The target was a pyridoxamine 5'-phosphate oxidase N-terminal domain-containing protein.

Target sequence: MRKRDELLHPGERTAQERFAGPDAWPEAALNQMFRERINAPIAEFLEARPFFFIASADADGNCDASFRSTEPDPEGRPQPAVRVLDERTLVFPDFSGNNLFNSLGNLLVNPRIGMLFIDFENALRVRVNGAAEVVEDPGAYSDTWPTAQRFVRVTPEQVFGNCSKRIPRLVPAEARQIKEETP

Starting binder sequence: RTDSEQIVDAFVNAFIEASEPDRGLSFEAWLASVQRRLRIMFYLFFSESQRPILEEMLRQADARL

Predicted starting complex, target first:
Amino acid sequence: MRKRDELLHPGERTAQERFAGPDAWPEAALNQMFRERINAPIAEFLEARPFFFIASADADGNCDASFRSTEPDPEGRPQPAVRVLDERTLVFPDFSGNNLFNSLGNLLVNPRIGMLFIDFENALRVRVNGAAEVVEDPGAYSDTWPTAQRFVRVTPEQVFGNCSKRIPRLVPAEARQIKEETP
Amino acid sequence: RTDSEQIVDAFVNAFIEASEPDRGLSFEAWLASVQRRLRIMFYLFFSESQRPILEEMLRQADARL
Repeated sequence: MRKRDELLHPGERTAQERFAGPDAWPEAALNQMFRERINAPIAEFLEARPFFFIASADADGNCDASFRSTEPDPEGRPQPAVRVLDERTLVFPDFSGNNLFNSLGNLLVNPRIGMLFIDFENALRVRVNGAAEVVEDPGAYSDTWPTAQRFVRVTPEQVFGNCSKRIPRLVPAEARQIKEETP
Repeated sequence: RTDSEQIVDAFVNAFIEASEPDRGLSFEAWLASVQRRLRIMFYLFFSESQRPILEEMLRQADARL
């Protein structure tokens, strides 16, 4: 069983002491909740997301937050937003964009990534934090993403989930309630 | 109480506390929604050996209705 100081960095420990006090999570529960690997159920959850969010920072800690999604392949078929290759590896594509490269530029100089996957229908989220590598060869995962220009390969270090009472419920545009206009 | 029972109990209580009643749902519908989401989180993050503890807690909650 990992010790609290192996699971939490000094800032997290300080925050729990100051703001939670006796309500701080016990070490055994932290061990249960903070996984280092992606199991099959979590892989299924992650791969079912049509989009997700990432966080990165440059070497000085200047942050970027980015929306990540996917596009159809040349035949118009869906490409996944993310793939889990094994318990220690997930990959997501980088497609042509505005050529600013805010997030990927950060990863080139500071290979640390935070990822947030939200299930809006069930008000659940899963986070994946870890190391990231920019994979520059567009052929590396072209079986999955024939249109991607490059990829990001993530080695998870923390995988954990939360419920959130503040996640808005979202529906597809076709399903939203139409305002009544009857005379 | 075993360590597994303490961990499951702590997680379930924290999950319920974080779950607010949804607008427009009866208590029964809200409870079913909470239980469904709780089962999903258990499937993702807990071992199969811990699932009977959760299911007994949920069975007891259903029996009280």

All structures and outcomes described here were predicted computationally, and none was tested by experiment.

## Candidate 1: F45→Y

Our calculations indicated that F45→Y strongly disfavored complex formation relative to the starting binder, which remained the template, the best design so far. Binder F45, in helix 2, had packed against target R35, I42, V126 and V159 to G161, with a backbone hydrogen bond to Q32. The variant could not be placed confidently, suggesting that this largely nonpolar site had no room or partner for a hydroxyl.

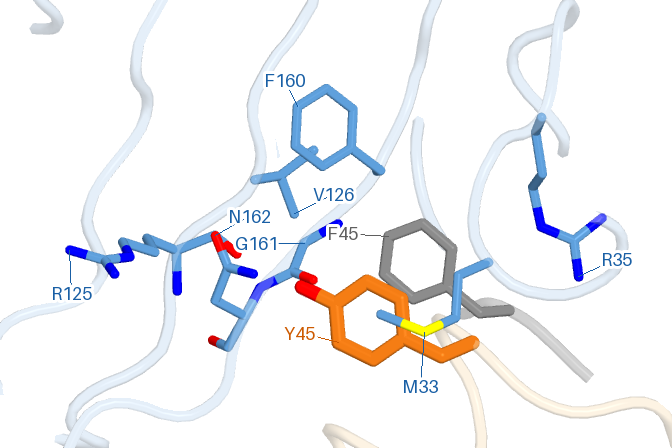
F45→Y near target R35, V126 and F160, with the old side chain gray, the new one orange and target residues blue. The close-ups each come from a single predicted structure, whose polar contacts are dashed; some don't hold up in repeat predictions, and the text doesn't count them.

## Candidate 2: I40→T

Relative to the template, I40→T seemed to disfavor the modelled complex. Binder I40, in helix 2, had rested against target N122 and L124, whereas threonine gave no reliable binding geometry. A smaller, more polar side chain probably covered the leucine less well.

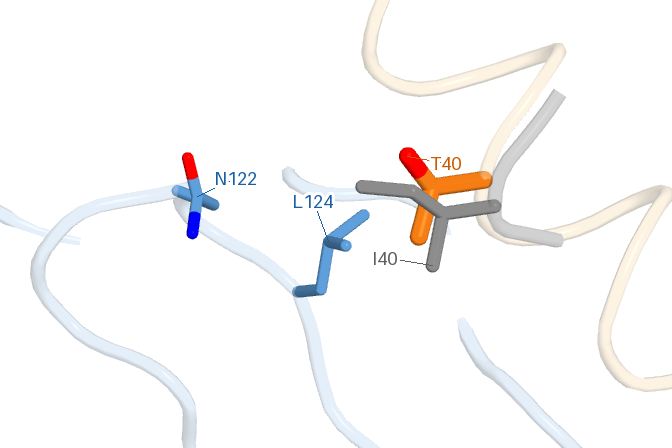
I40→T beside target N122 and L124.

## Candidate 3: F11→Y, F15→Y, R36→S

Binding under F11→Y, F15→Y and R36→S was predicted to be preserved. The binder shifted, and in helix 1, Y11 added target A29 to its contacts with W25 and M33. Binder Y15 left target L124 for W25 and hydrogen-bonded to N162 and the C163 backbone. Losses may have offset these gains, including the hydrogen bond from binder R36 to target N122 and the salt bridge from binder E20 to target K165. The template was unchanged.

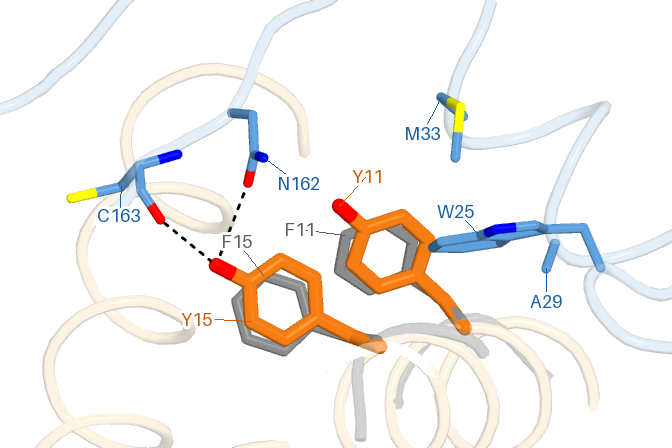
F11→Y and F15→Y near target W25, M33, N162 and C163, with the old binder laid onto the new pose.

## Candidate 4: I40→N

Our calculations indicated that I40→N disfavored complex formation. Like threonine, asparagine left the binder's placement uncertain, reinforcing the inference that target L124 preferred a nonpolar neighbor. Isoleucine was retained.

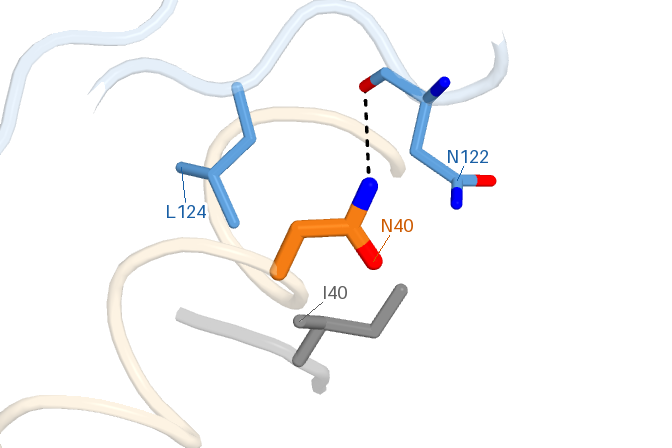
I40→N beside target N122 and L124.

## Candidate 5: Y43→R

Compared with the template, Y43→R appeared to favor the predicted complex. Arginine kept the packing of this helix 2 position against target P41 and added a salt bridge to target E44. That pairing plausibly outweighed the loss of another, between binder D22 and target R169. This candidate became the template.

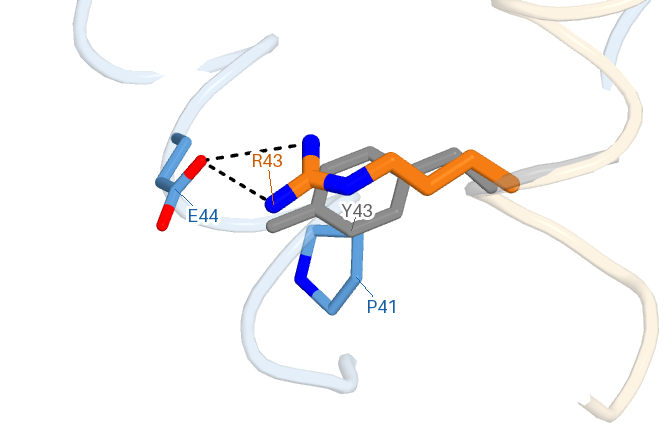
Y43→R beside target P41 and E44.

## Candidate 6: I7→N, E20→K, F45→D

Predicted binding under I7→N, E20→K and F45→D was severely impaired. No dependable arrangement emerged, and the set was discarded. Binder I7 had packed against target A28 and Q32, binder E20 had paired with target K165, and binder F45 had occupied a hydrophobic site. Poorer packing, charge repulsion and a buried carboxylate were all possible causes, but could not be separated.

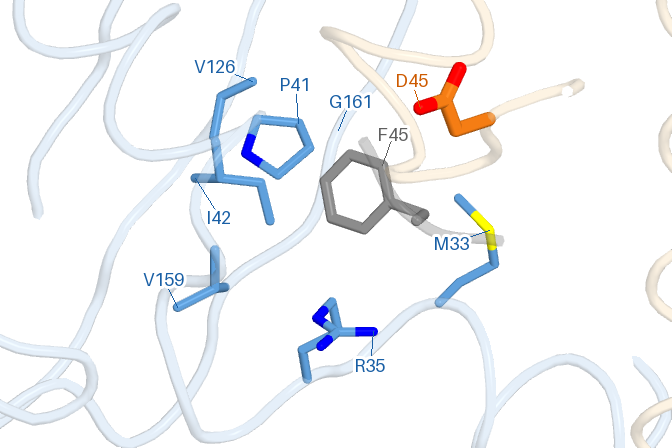
F45→D laid onto the earlier pose, near target M33, I42 and V126.

## Candidate 7: S19→D

Our calculations indicated that S19→D was neutral toward complex formation. Serine had only grazed target C163 and K165, and aspartate was similarly peripheral to S164 and K165. Although binder D22 regained its salt bridge to target R169, the replacement was not adopted.

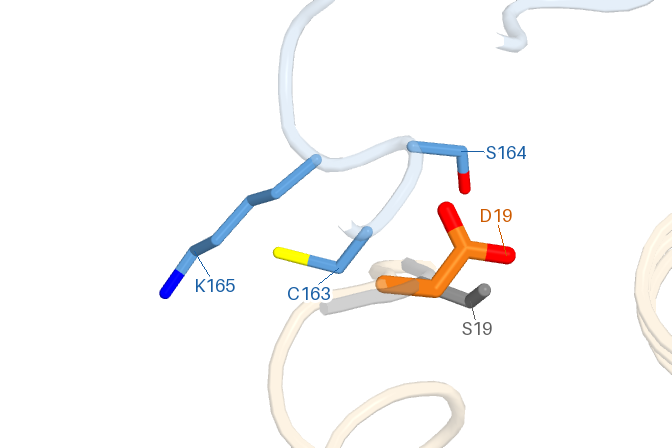
S19→D near target C163, S164 and K165.

## Candidate 8: A14→V, S19→W, I40→V

Relative to the template, A14→V, S19→W and I40→V together seemed to disfavor the computed complex. Binder V14 still met target W25, while binder W19 found no lasting partner. The shorter V40 kept target L124 but lost N122, and binder F15 slipped off L124. Thinner packing there may have mattered, though no replacement was isolated and none was kept.

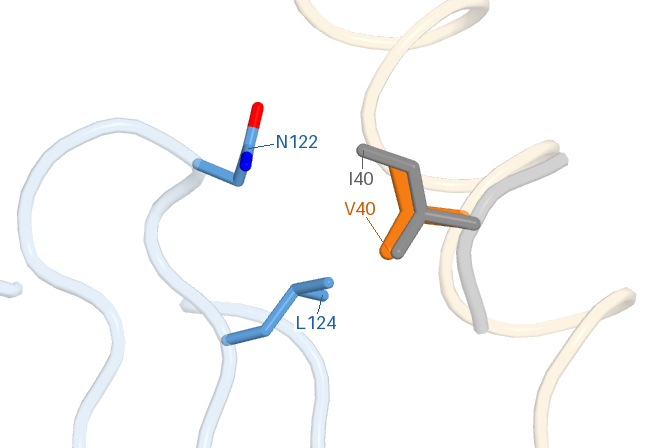
I40→V beside target N122 and L124.

## Candidate 9: F11→I, A18→Q, R43→I

Binding under F11→I, A18→Q and R43→I was predicted to be greatly impaired. In the template, binder F11 had contacted target M33, and binder A18 target C163. Isoleucine could not reproduce the salt bridge from binder R43 to target E44, but with three replacements and no trustworthy placement, the cause remained unresolved. The template stood.

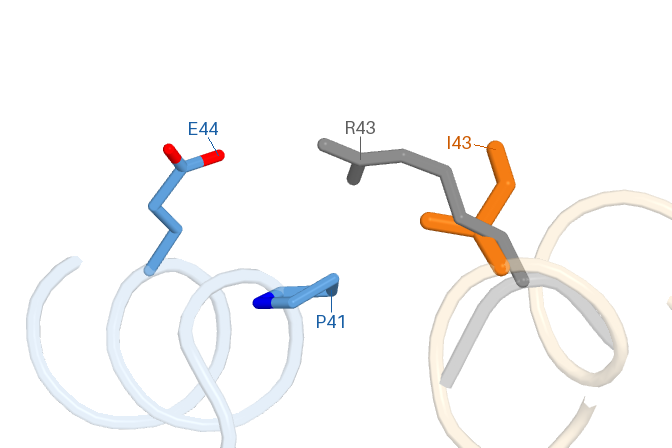
R43→I beside target P41 and E44.

## Candidate 10: A14→E

Our calculations indicated that A14→E neither favored nor disfavored complex formation. Glutamate packed against target W25 as alanine had, and its charge found no partner. It was not carried forward.

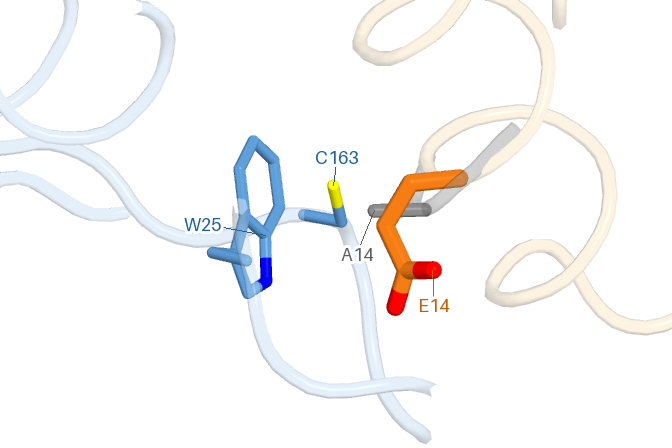
A14→E near target W25 and C163.

## Candidate 11: F46→A

Against the template, F46→A appeared to disfavor the modelled complex. Binder F46, in the loop after helix 2, had packed against target Q32 and M33, whereas alanine merely brushed Q32 and R35. Neighboring binder F45 also lost target M33. The ring probably helped fill this part of the interface, and it was retained.

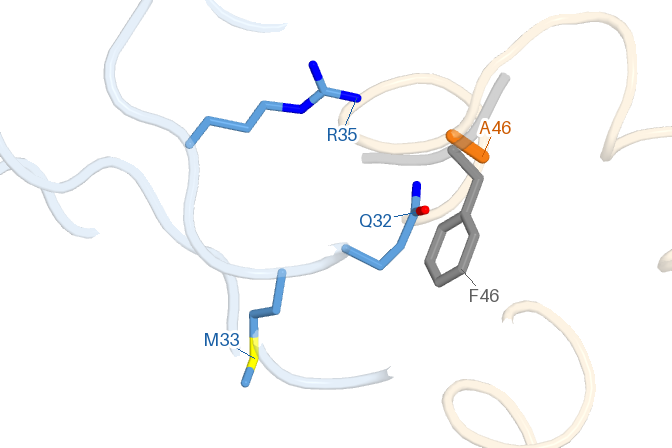
F46→A near target Q32, M33 and R35.

## Candidate 12: A14→M

Predicted binding under A14→M was improved. Alanine had reached only target W25, while methionine also extended to M33 and N162, suggesting that a long, flexible, nonpolar chain filled unused space. Earlier in helix 1, binder D3, Q6 and A10 gained contacts with target A28, P26 and W25, respectively. Despite some lost packing elsewhere against target L124 and M33, this candidate became the template.

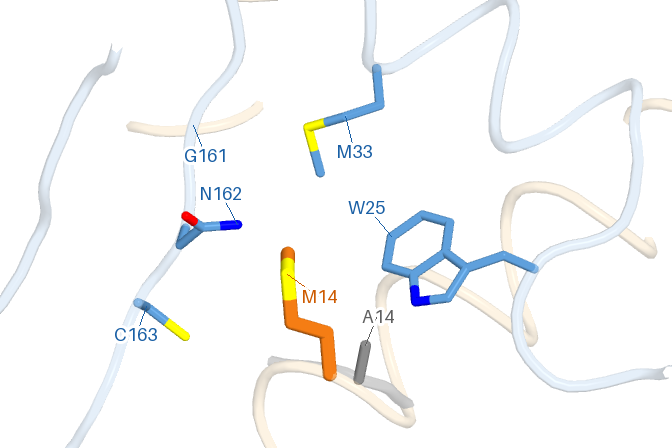
A14→M near target W25, M33 and N162.

## Candidate 13: L44→M

Our calculations indicated that L44→M was neutral toward complex formation. Methionine preserved the backbone hydrogen bond to target N39 and the packing against target P41, I42 and F45, and also reached V126. Either hydrophobic chain apparently sufficed, and leucine stayed.

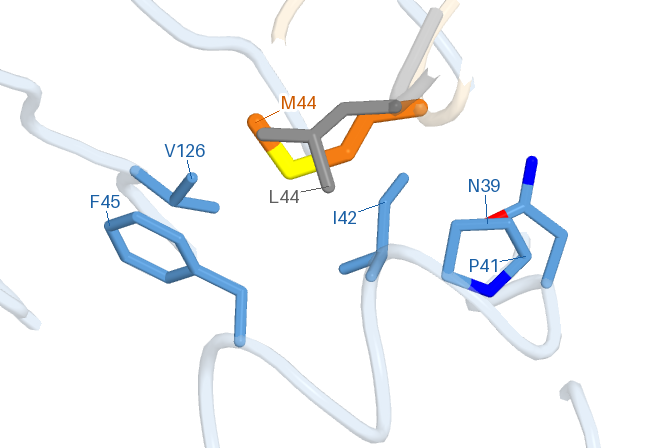
L44→M among target N39, P41, I42, F45 and V126.

## Candidate 14: F42→H

Relative to the template, F42→H seemed to disfavor the predicted complex strongly. Neither residue made a persistent target contact, and the mixed gains and losses elsewhere did not explain the result. Phenylalanine, which was kept, may have supported the binder's own fold from helix 2.

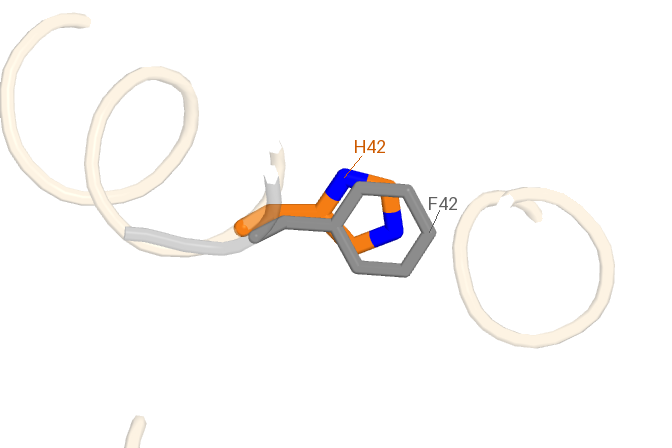
F42→H, with no target residue close enough to be drawn.

## Candidate 15: Q6→A

Computed binding under Q6→A was preserved. Both side chains lay against target P26, so the glutamine amide appeared dispensable. The template did not change.

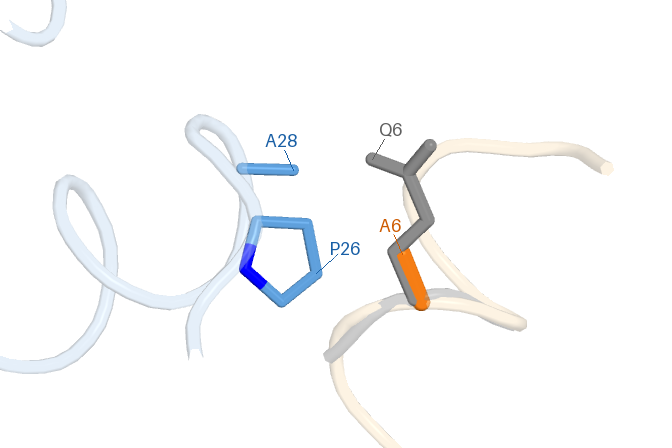
Q6→A near target P26 and A28.

## Candidate 16: M14→Q

Our calculations indicated that M14→Q disfavored complex formation. Glutamine held target W25 but lost M33 and N162, and the contacts gained earlier by binder D3, Q6 and A10 disappeared. Since the two side chains are similar in length, the advantage of methionine probably depended on its nonpolar character. It remained in place.

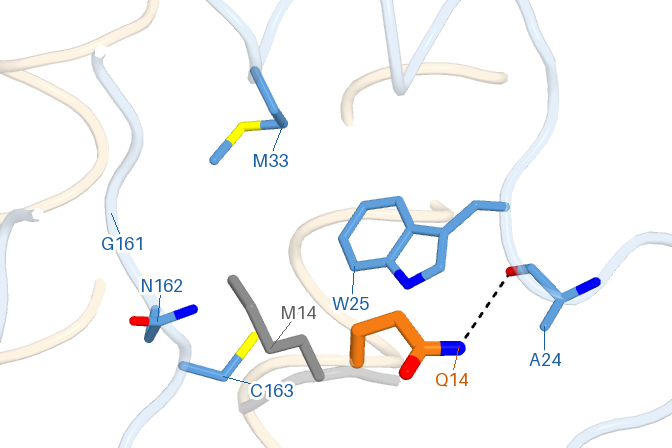
M14→Q near target W25, M33 and N162.

## Candidate 17: I7→V, A18→E, D22→S

Compared with the template, I7→V, A18→E and D22→S appeared to disfavor the modelled complex. Binder V7 added target A29, binder E18 added target C163, and position 22 had no stable partner before or after. These local contacts did not account for the decline, although binder Q6, A10 and F11 lost packing against target P26, W25 and Q32, respectively. The set was not adopted.

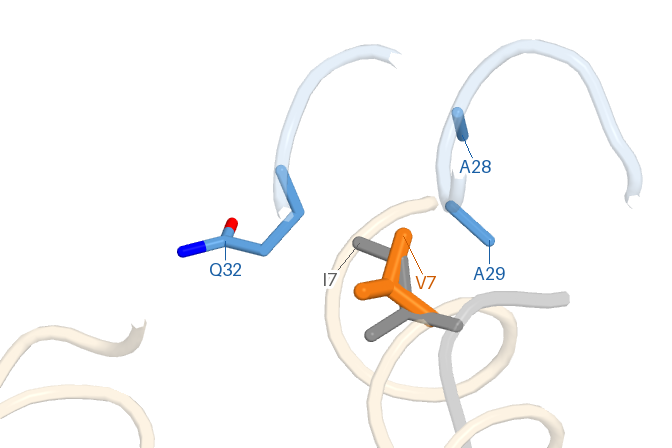
I7→V beside target A28, A29 and Q32.

## Candidate 18: Q6→A, W30→R, M41→Y

Binding under Q6→A, W30→R and M41→Y was predicted to be improved. Binder A6 still met target P26, and position 30 had no consistent target contact with either side chain. In helix 2, M41 had packed against target G161 and N162, whereas tyrosine packed against G161 and hydrogen-bonded to its backbone. That bond offered a plausible explanation, since Q6→A alone had been neutral, but the effects of M41→Y and W30→R were not separated. All three were kept.

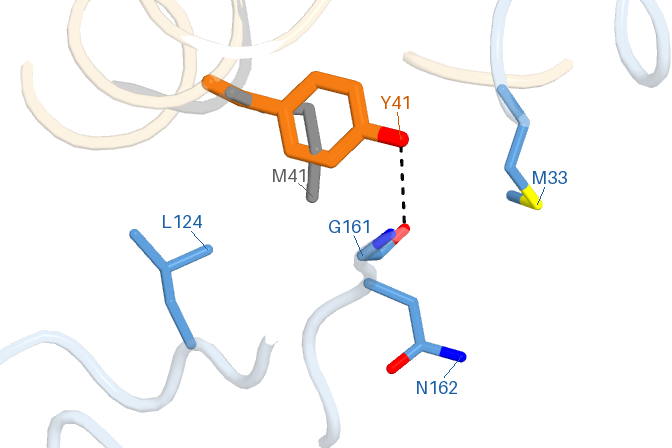
M41→Y near target M33, L124, G161 and N162.

## Final design and preferences of the target

Candidate 18 was the best design overall, carrying Q6→A, A14→M, W30→R, M41→Y and Y43→R. Its predicted binding was far better than that of the starting binder, and its interface was modelled with confidence.

Final binder sequence: RTDSEAIVDAFVNMFIEASEPDRGLSFEARLASVQRRLRIYFRLFFSESQRPILEEMLRQADARL

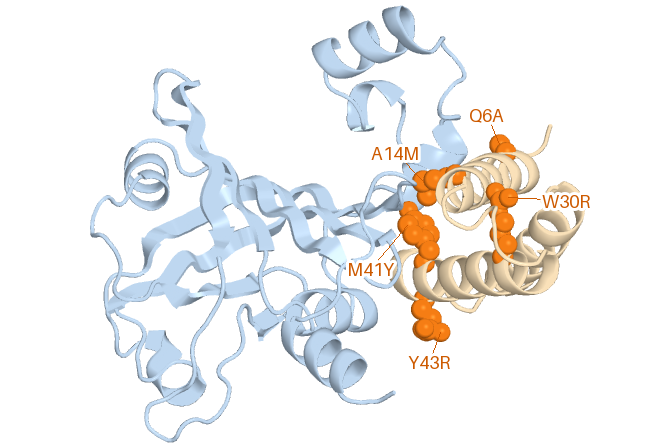
The final complex, with the target pale blue, the binder pale orange and side chains that differ from the start as orange spheres.

The predictions favored a largely hydrophobic face spanning both binder helices. On helix 1, I7, F11 and M14 covered the target surface from W25 to M33, with a long nonpolar chain preferred at position 14. On helix 2 and the following loop, they favored isoleucine at 40 against target L124, leucine or methionine at 44, and phenylalanine at 45 and 46.

Arginine was favored over tyrosine at binder position 43, although its salt bridge to target E44 was not among the final contacts. Tyrosine at 41, bonded to the target backbone, was supported only as part of a combination. The predictions argued against polar residues at binder position 40, a hydroxyl on the ring at 45, truncation at 46, and histidine in place of F42, which mattered even without a steady contact to the target.